The target was archaeal translation initiation factor 5A, a small protein that assists the ribosome during protein synthesis. Its binding site lay mostly on strands, with adjoining loops and a helical stretch, and mixed nonpolar patches with charges of both signs.

The target sequence was: MEKLFNSAKELKDGKYILIDDIPCRVVGIDTSKPGKHGAAKMRVTAIGVFDGQKKQWLGPSDQDVEVPIIDRGNAQIVSMNGNVAQLMDTTTFETFELTVPEEMLANAAPGKEVELLSAMGKKAIVRVR

The binder was an antibody Fv, which began as: VH: QVQLQESGPGLVKPSETLSLTCTVSGFSSSEDEWHWVRQAPGKGLEWLGVINGKGQTTYNTPFTSRLTISVDTSKNQFSLKLSSVTAADTAVYYCARDFMGIPIHWGQGTLVTVSS VL: EIVLTQSPDFQSVTPKEKVTITCRASQSVPYNLHWYQQKPDQSPKLLIKHAPFLDSGIPSRFSGSGSGTDFTLTINSLEAEDAATYYCQQSSGGQTTFGQGTKLEIK

Predicted complex (target, then binder):
């Protein structure tokens, strides 16, 4: 199961939402109250987990939204080739490559552990420990 | 609501180890993360490191050889030890709860003076 | 290490004026830039998170903008209680840093 449904009113900063099938993490919510009988309108601003791009969702607070299932993991850096890390998952021992975000490159070195985030069949490095 | 309070000795001799404890009251989970940040008198904020309830740490690079952060989840406490201190380590030390890499709930801070 | 450089270091301001404080990051931090207010002998207080988003309970005279490397905190009509030191902070990538601070005083 890769995703769930939830009511938009349950969203908060730090929660996840799918926008155009892209997993995003909520960084801000603006709510306006329409008249006495309407559902509040929400502007949800989120950042794509994998592309770092700002995305917005607009809609009534009682509308269902898709929420990705998020898995977190850890891997060890085996080697570096430029900004590409060869990694080994510390639980499954699976090996794979991921690009290290520019802001993390100075701390990325063989032997370091990274935190992974997985959603919708994709993985990214979210922290070098 | 989570509340944090730093505790430990206010005076530490040079070359000794500075040791502080942050006590967390209120509800928290093992997935929460906790920061240590310090501020020398009249100076800016300096991040030291972060720890989660599983004991996984990330340290500010200049401190990696002297700094140990640890957690005792049974006591809702996390601790800081900074070895081989000098006068440059005199500061107010804060603990804080993490939110998405942002220290958001801060303790009151405790002054530690390094002096003979 | 990502260095955050604030400008100005110090500003003496008159109530009701618009105040602008900048923060420049040495590397891109997309929207992971936050602002704190610290009054003497107090802990820092979060004002703004993720570039433009006010924390709960923060007056609307505060606003934030920017992305990537260049960020701005604006106080649209300064009040006397806004005299404080302001810090930016980045949260990208597992290491965090603060700017050196900007002190605002009331004339």

Binder residues are marked HC (heavy chain) or LC (light chain) and numbered sequentially along each chain, not by an antibody scheme. All structures and outcomes described here came from computation, and no affinity was measured.

In the starting model, HC F99 and HC M100 lay around target G14, while LC H50 and LC F53 met target V27. Elsewhere, the heavy chain reached target R127 and R129, and the light chain reached target D13, I47, K54 and E103. Each round made one swap in the incumbent, the best design up to that point, and was judged against it.

Round 1 swapped M to E at position 100 of the HC, in CDR-H3, where methionine rested against target G14 and R25. Predicted binding was far weaker, and the incumbent stayed. The variant could not be placed on the target with confidence. A charged carboxylate was probably a poor substitute for a flexible nonpolar chain against the glycine, even with an arginine nearby.

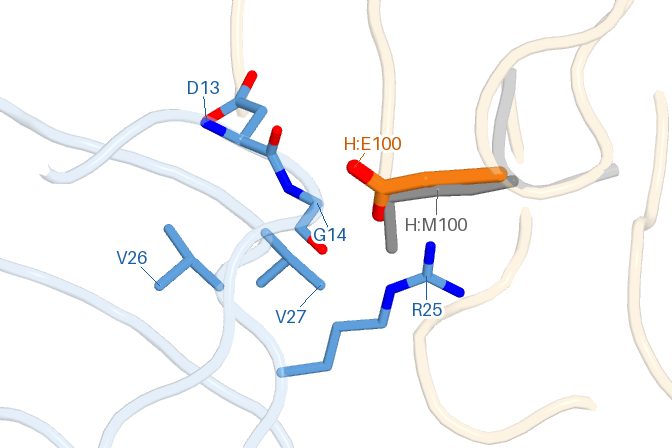
M to E at HC position 100 is overlaid on the earlier pose, with the old side chain in gray, the new in orange, and target D13, G14, R25, V26 and V27 in blue. In every panel, a dashed line is a polar contact in that particular model; the description keeps to bonds found in a majority of the models.

In round 2, the swap was D to V at position 55 of the LC, a CDR-L2 site with no stable target contact. The variant outperformed the incumbent in silico and replaced it. Valine made no stable contact either, but LC K49 gained a hydrogen bond to the backbone of target V27. The benefit may have been indirect, with removal of a nearby negative charge freeing that lysine to engage the target.

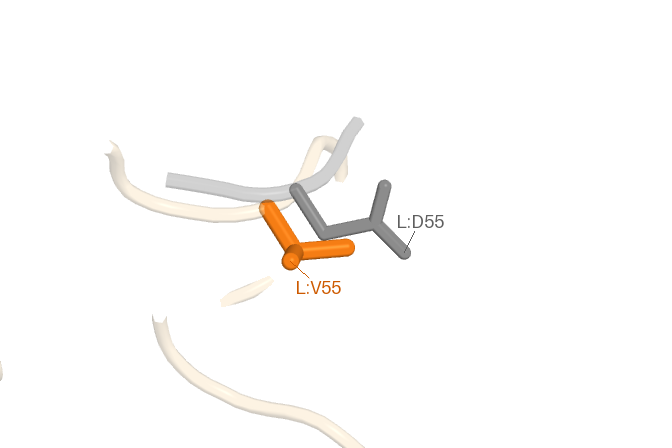
D to V at LC position 55 is shown, with no target residue near enough to draw.

Round 3 changed P to Q at position 30 of the LC, in CDR-L1, where proline only grazed target G52. Predicted binding was stronger, so the swap was carried forward. Glutamine settled against G52, and LC Q27 came into contact with target E103. Greater reach, or a loop relieved of proline's constraint, could explain the gain.

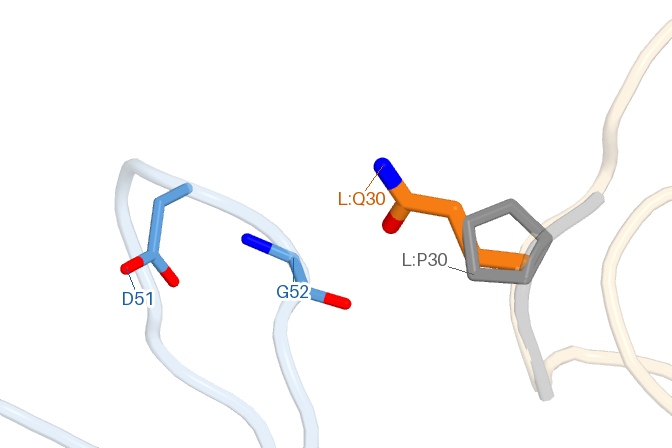
P to Q at LC position 30 is shown beside target D51 and G52.

The framework swap K to V at position 49 of the LC followed in round 4. The lysine had formed a salt bridge with target D13 and a hydrogen bond to the target V27 backbone. This variant underperformed by a wide margin in silico and was discarded. No reliable binding arrangement emerged, plausibly because a short, uncharged valine could supply neither interaction.

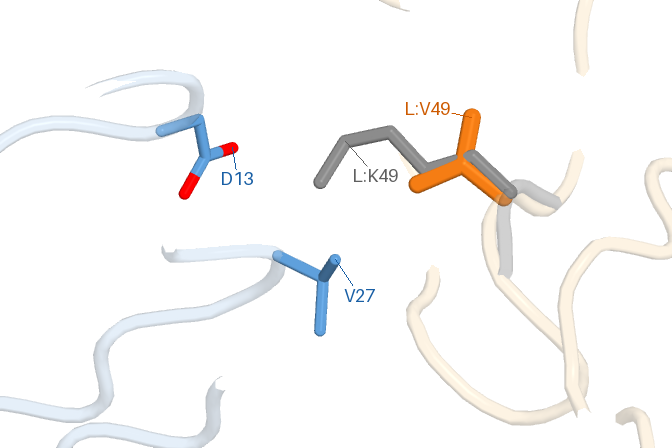
K to V at LC position 49 is overlaid on the earlier pose, near target D13 and V27.

Round 5 tried S to T at position 92 of the LC, where the CDR-L3 serine lightly touched target E103. Predicted binding was essentially unchanged, and serine was retained. Threonine sat more fully against E103, but an extra methyl group beside a charged residue apparently added little.

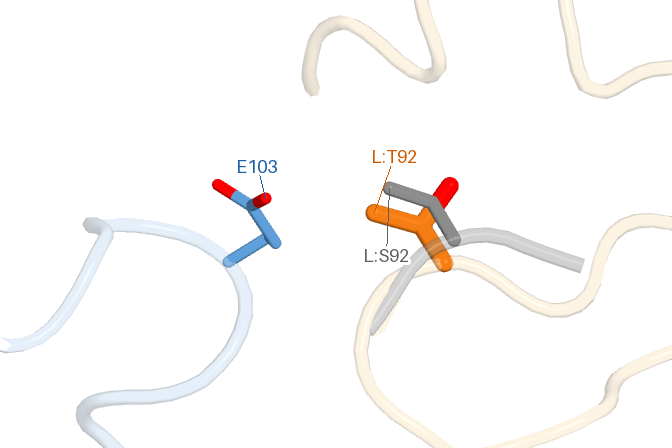
S to T at LC position 92 is shown with target E103.

Also in CDR-L3, round 6 swapped Q to I at position 95 of the LC, which had marginal contact with target N107. The result was expected to be a weaker binder and was set aside. Isoleucine pressed against N107, and HC E33 gained a salt bridge with target R129. However, the hydrogen bond from HC T61 to N107 disappeared, as did the contact of LC Q27 with target E103. Nonpolar bulk may have disturbed a polar arrangement worth more than the new contacts.

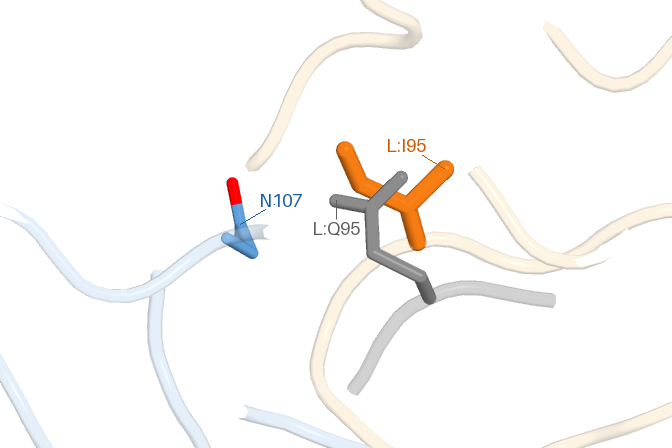
Q to I at LC position 95 is shown with target N107.

Round 7 exchanged Y to F at position 31 of the LC, whose CDR-L1 ring lay against target I47 and K54. The two designs performed about equally in silico, leaving the incumbent in place. Phenylalanine preserved both contacts, which suggested that the tyrosine hydroxyl contributed little.

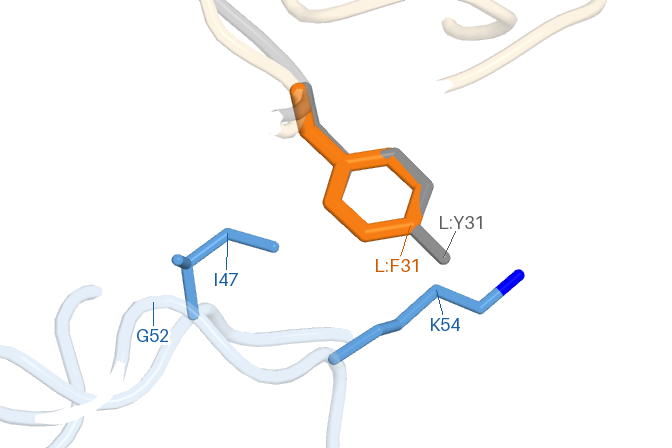
Y to F at LC position 31 is shown among target I47, G52 and K54.

In round 8, the swap was E to G at position 33 of the HC. This CDR-H1 glutamate formed a salt bridge with target R127 while sitting near the like charge of target E115. Predicted binding was much weaker, and glutamate stayed. The modelled complex was too uncertain to assign contacts. Losing the bridge, perhaps along with some loop rigidity, probably outweighed any relief from repulsion.

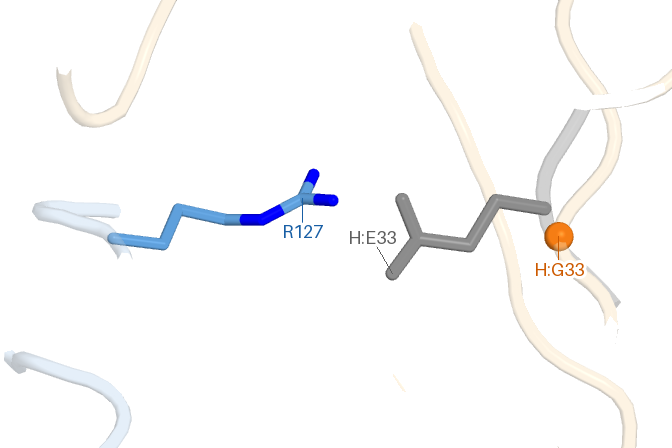
E to G at HC position 33 is shown with target R127.

Round 9 swapped M to A at position 100 of the HC, returning to the methionine on target G14 and R25. The variant was expected to be a far weaker binder and was dropped. It had no dependable placement on the target. Alanine was presumably too short to cover this surface, so nonpolar character alone seemed insufficient.

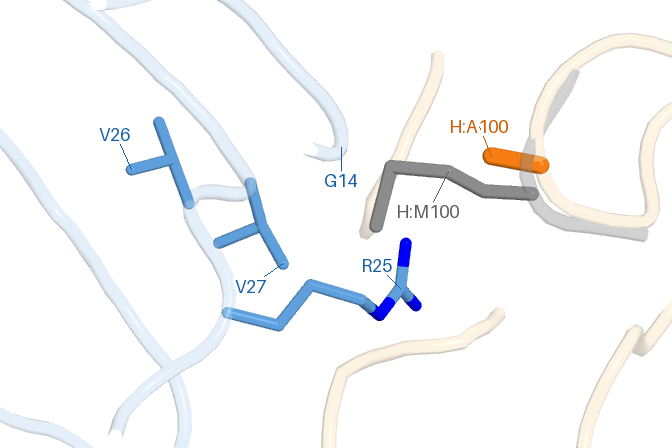
M to A at HC position 100 is shown with target G14, R25, V26 and V27.

Round 10 altered the same contact with target G14 and R25 through M to T at position 100 of the HC. In silico, it heavily underperformed the incumbent, which was kept. Again the binding geometry was unresolved. Threonine, short and branched with a polar hydroxyl, probably could not reproduce methionine's reach.

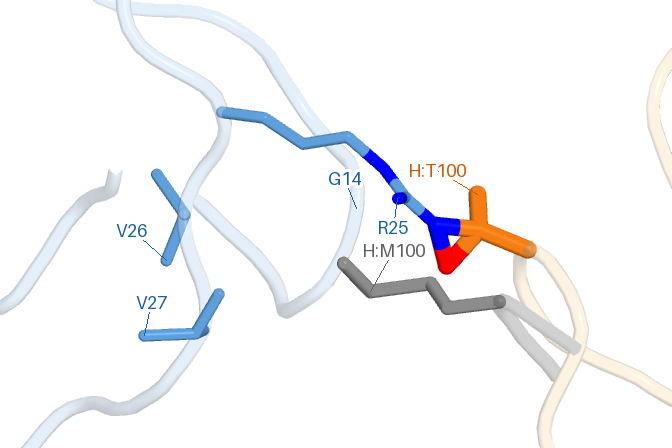
M to T at HC position 100 is shown with target G14, R25, V26 and V27.

Round 11 introduced P to E at position 52 of the LC, where the CDR-L2 proline had no persistent contact with the target. Predicted binding was stronger, and this variant became the incumbent. Glutamate formed a salt bridge with target K54, although LC Q27 lost its contact with target E103. The gain likely came from giving a charge partner to a lysine that already lay against LC Y31.

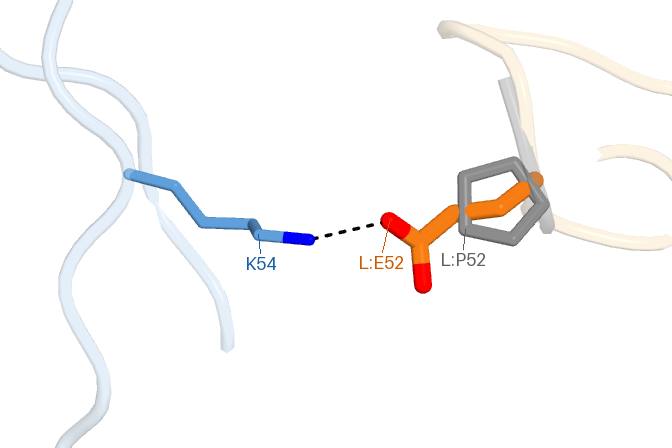
P to E at LC position 52 is shown with target K54.

Round 12 made the swap N to Y at position 52 of the HC, a CDR-H2 residue that just brushed target R129. The variant underperformed greatly in silico and was rejected. Tyrosine lay against target R127, HC Q56 lost a hydrogen bond to target N74, and HC E33 was no longer close to target E115. The large ring may have displaced its polar neighbours, at a cost that reduced repulsion could not repay.

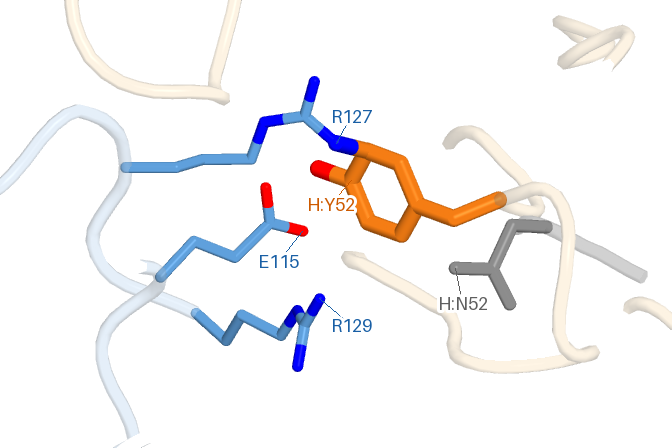
N to Y at HC position 52 is shown among target E115, R127 and R129.

In round 13, M to I at position 100 of the HC again replaced the side chain covering target G14 and R25. Predicted binding was weaker, so methionine remained. Isoleucine kept both contacts, and LC Q30 regained a contact with target G52 that had loosened in the incumbent. Similar nonpolar bulk probably preserved the arrangement, while the branched shape fitted less well than a flexible, straight chain.

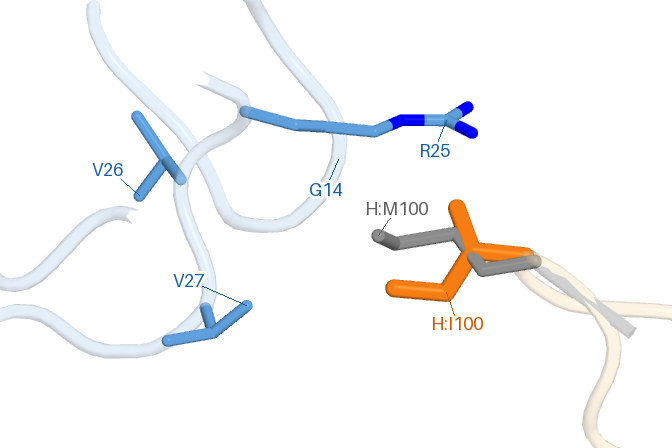
M to I at HC position 100 is shown with target G14, R25, V26 and V27.

Round 14 swapped Y to G at position 31 of the LC, where tyrosine contacted target I47 and K54. This design was expected to be a much weaker binder and went no further. The prediction gave no trustworthy complex. Since phenylalanine had been tolerated, the aromatic ring appeared to be the important feature, offering a broad face to isoleucine and the hydrocarbon part of lysine.

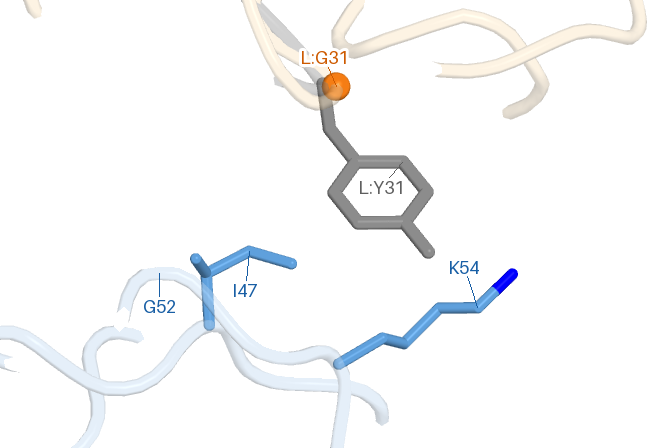
Y to G at LC position 31 is overlaid on the earlier pose, near target I47, G52 and K54.

Round 15 changed S to E at position 28 of the LC, a CDR-L1 serine in slight contact with target E103. Predicted binding hardly moved, and the incumbent stood. Glutamate made no lasting target contact, and may have avoided the like charge by facing solvent.

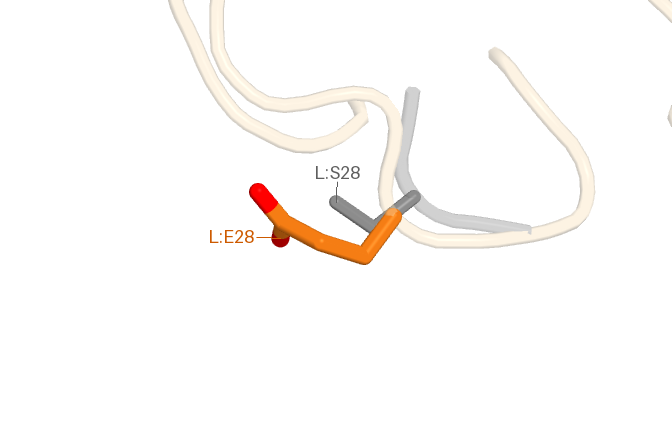
S to E at LC position 28 is shown, with no target residue close enough to include.

Round 16 repeated M to E at position 100 of the HC on the current incumbent, where methionine still lay against target G14 and R25. The variant underperformed in silico, though by less than in round 1, and was not kept. This time glutamate lay along R25 and formed a salt bridge with it, but the G14 contact was lost. The intervening LC swaps may have helped hold the complex together, yet the charge pair apparently could not replace methionine's nonpolar fit.

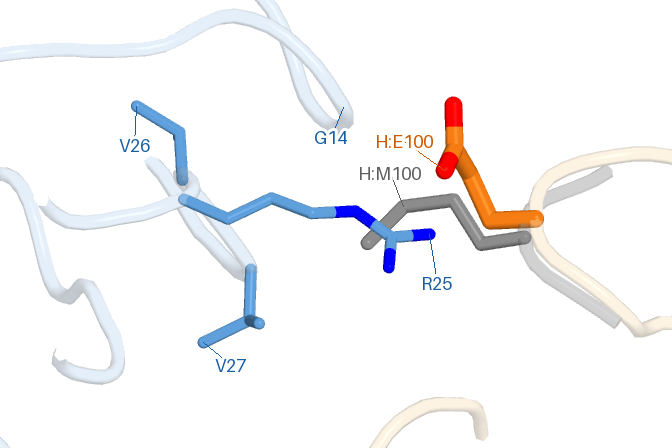
M to E at HC position 100 is shown with target G14, R25, V26 and V27.

Round 17 tested Q to R at position 56 of the HC, in CDR-H2, where glutamine hydrogen-bonded to target N74 and rested on target R129. Predicted binding was about the same, and glutamine was retained. Arginine contacted both residues and formed a salt bridge with target E113, but lacked the hydrogen bond. One polar interaction seemed to have been traded for another of similar value.

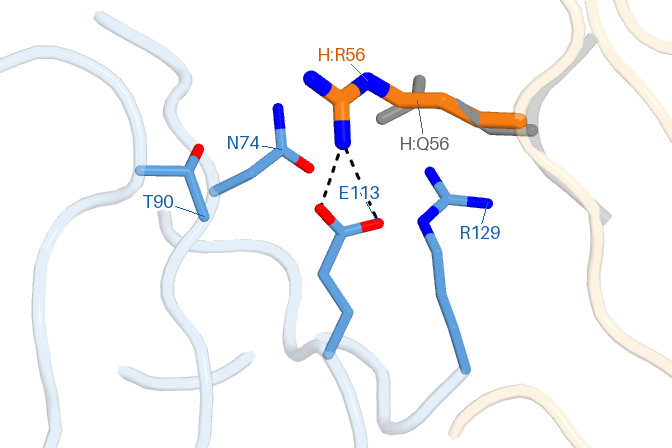
Q to R at HC position 56 is shown among target N74, T90, E113 and R129.

The best design overall was the incumbent established in round 11. It carried three LC swaps: D to V at position 55, P to Q at position 30 and P to E at position 52. It was expected to be a far stronger binder than the starting design, and its interface was predicted with confidence.

Its sequence was: VH: QVQLQESGPGLVKPSETLSLTCTVSGFSSSEDEWHWVRQAPGKGLEWLGVINGKGQTTYNTPFTSRLTISVDTSKNQFSLKLSSVTAADTAVYYCARDFMGIPIHWGQGTLVTVSS VL: EIVLTQSPDFQSVTPKEKVTITCRASQSVQYNLHWYQQKPDQSPKLLIKHAEFLVSGIPSRFSGSGSGTDFTLTINSLEAEDAATYYCQQSSGGQTTFGQGTKLEIK

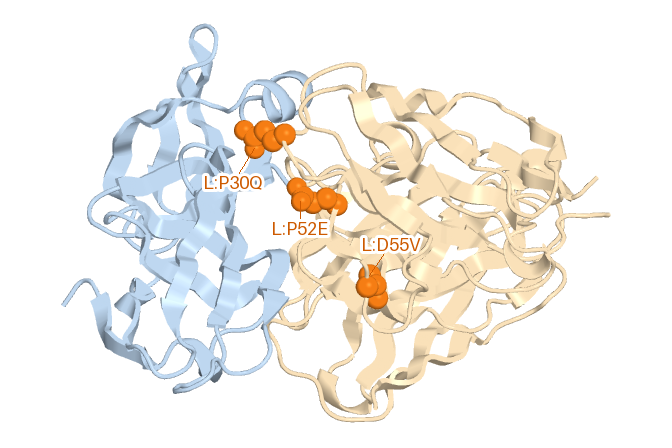
The whole final complex is shown with the target in pale blue, the binder in pale orange and the side chains that differ from the start as orange spheres.

Taken together, the predictions favored a binder that combined close nonpolar contacts with well-placed charges. HC position 100 was best served by methionine against target G14 and R25, and LC position 31 by an aromatic ring, either tyrosine or phenylalanine, against target I47 and K54. The favored charge pairs were HC E33 with target R127, LC K49 with target D13, and LC E52 with target K54. Glutamine was preferred to proline at LC position 30, and valine to aspartate at LC position 55, although neither was a main contact in the final model. HC T58, HC F99, LC H50 and LC F53 also lined the interface, but were never varied.

The predictions disfavored short, branched or acidic replacements at HC position 100, loss of the ring at LC position 31, and removal of the charged side chain at HC position 33 or LC position 49. They also argued against a large aromatic at HC position 52 and a branched nonpolar residue at LC position 95, where new contacts came with lost hydrogen bonds nearby. The swaps tried at LC positions 28 and 92 and HC position 56 were tolerated without benefit. On this surface, the predictions favored adding contacts from positions that had made little or none, provided the existing nonpolar fit and polar partnerships stayed intact.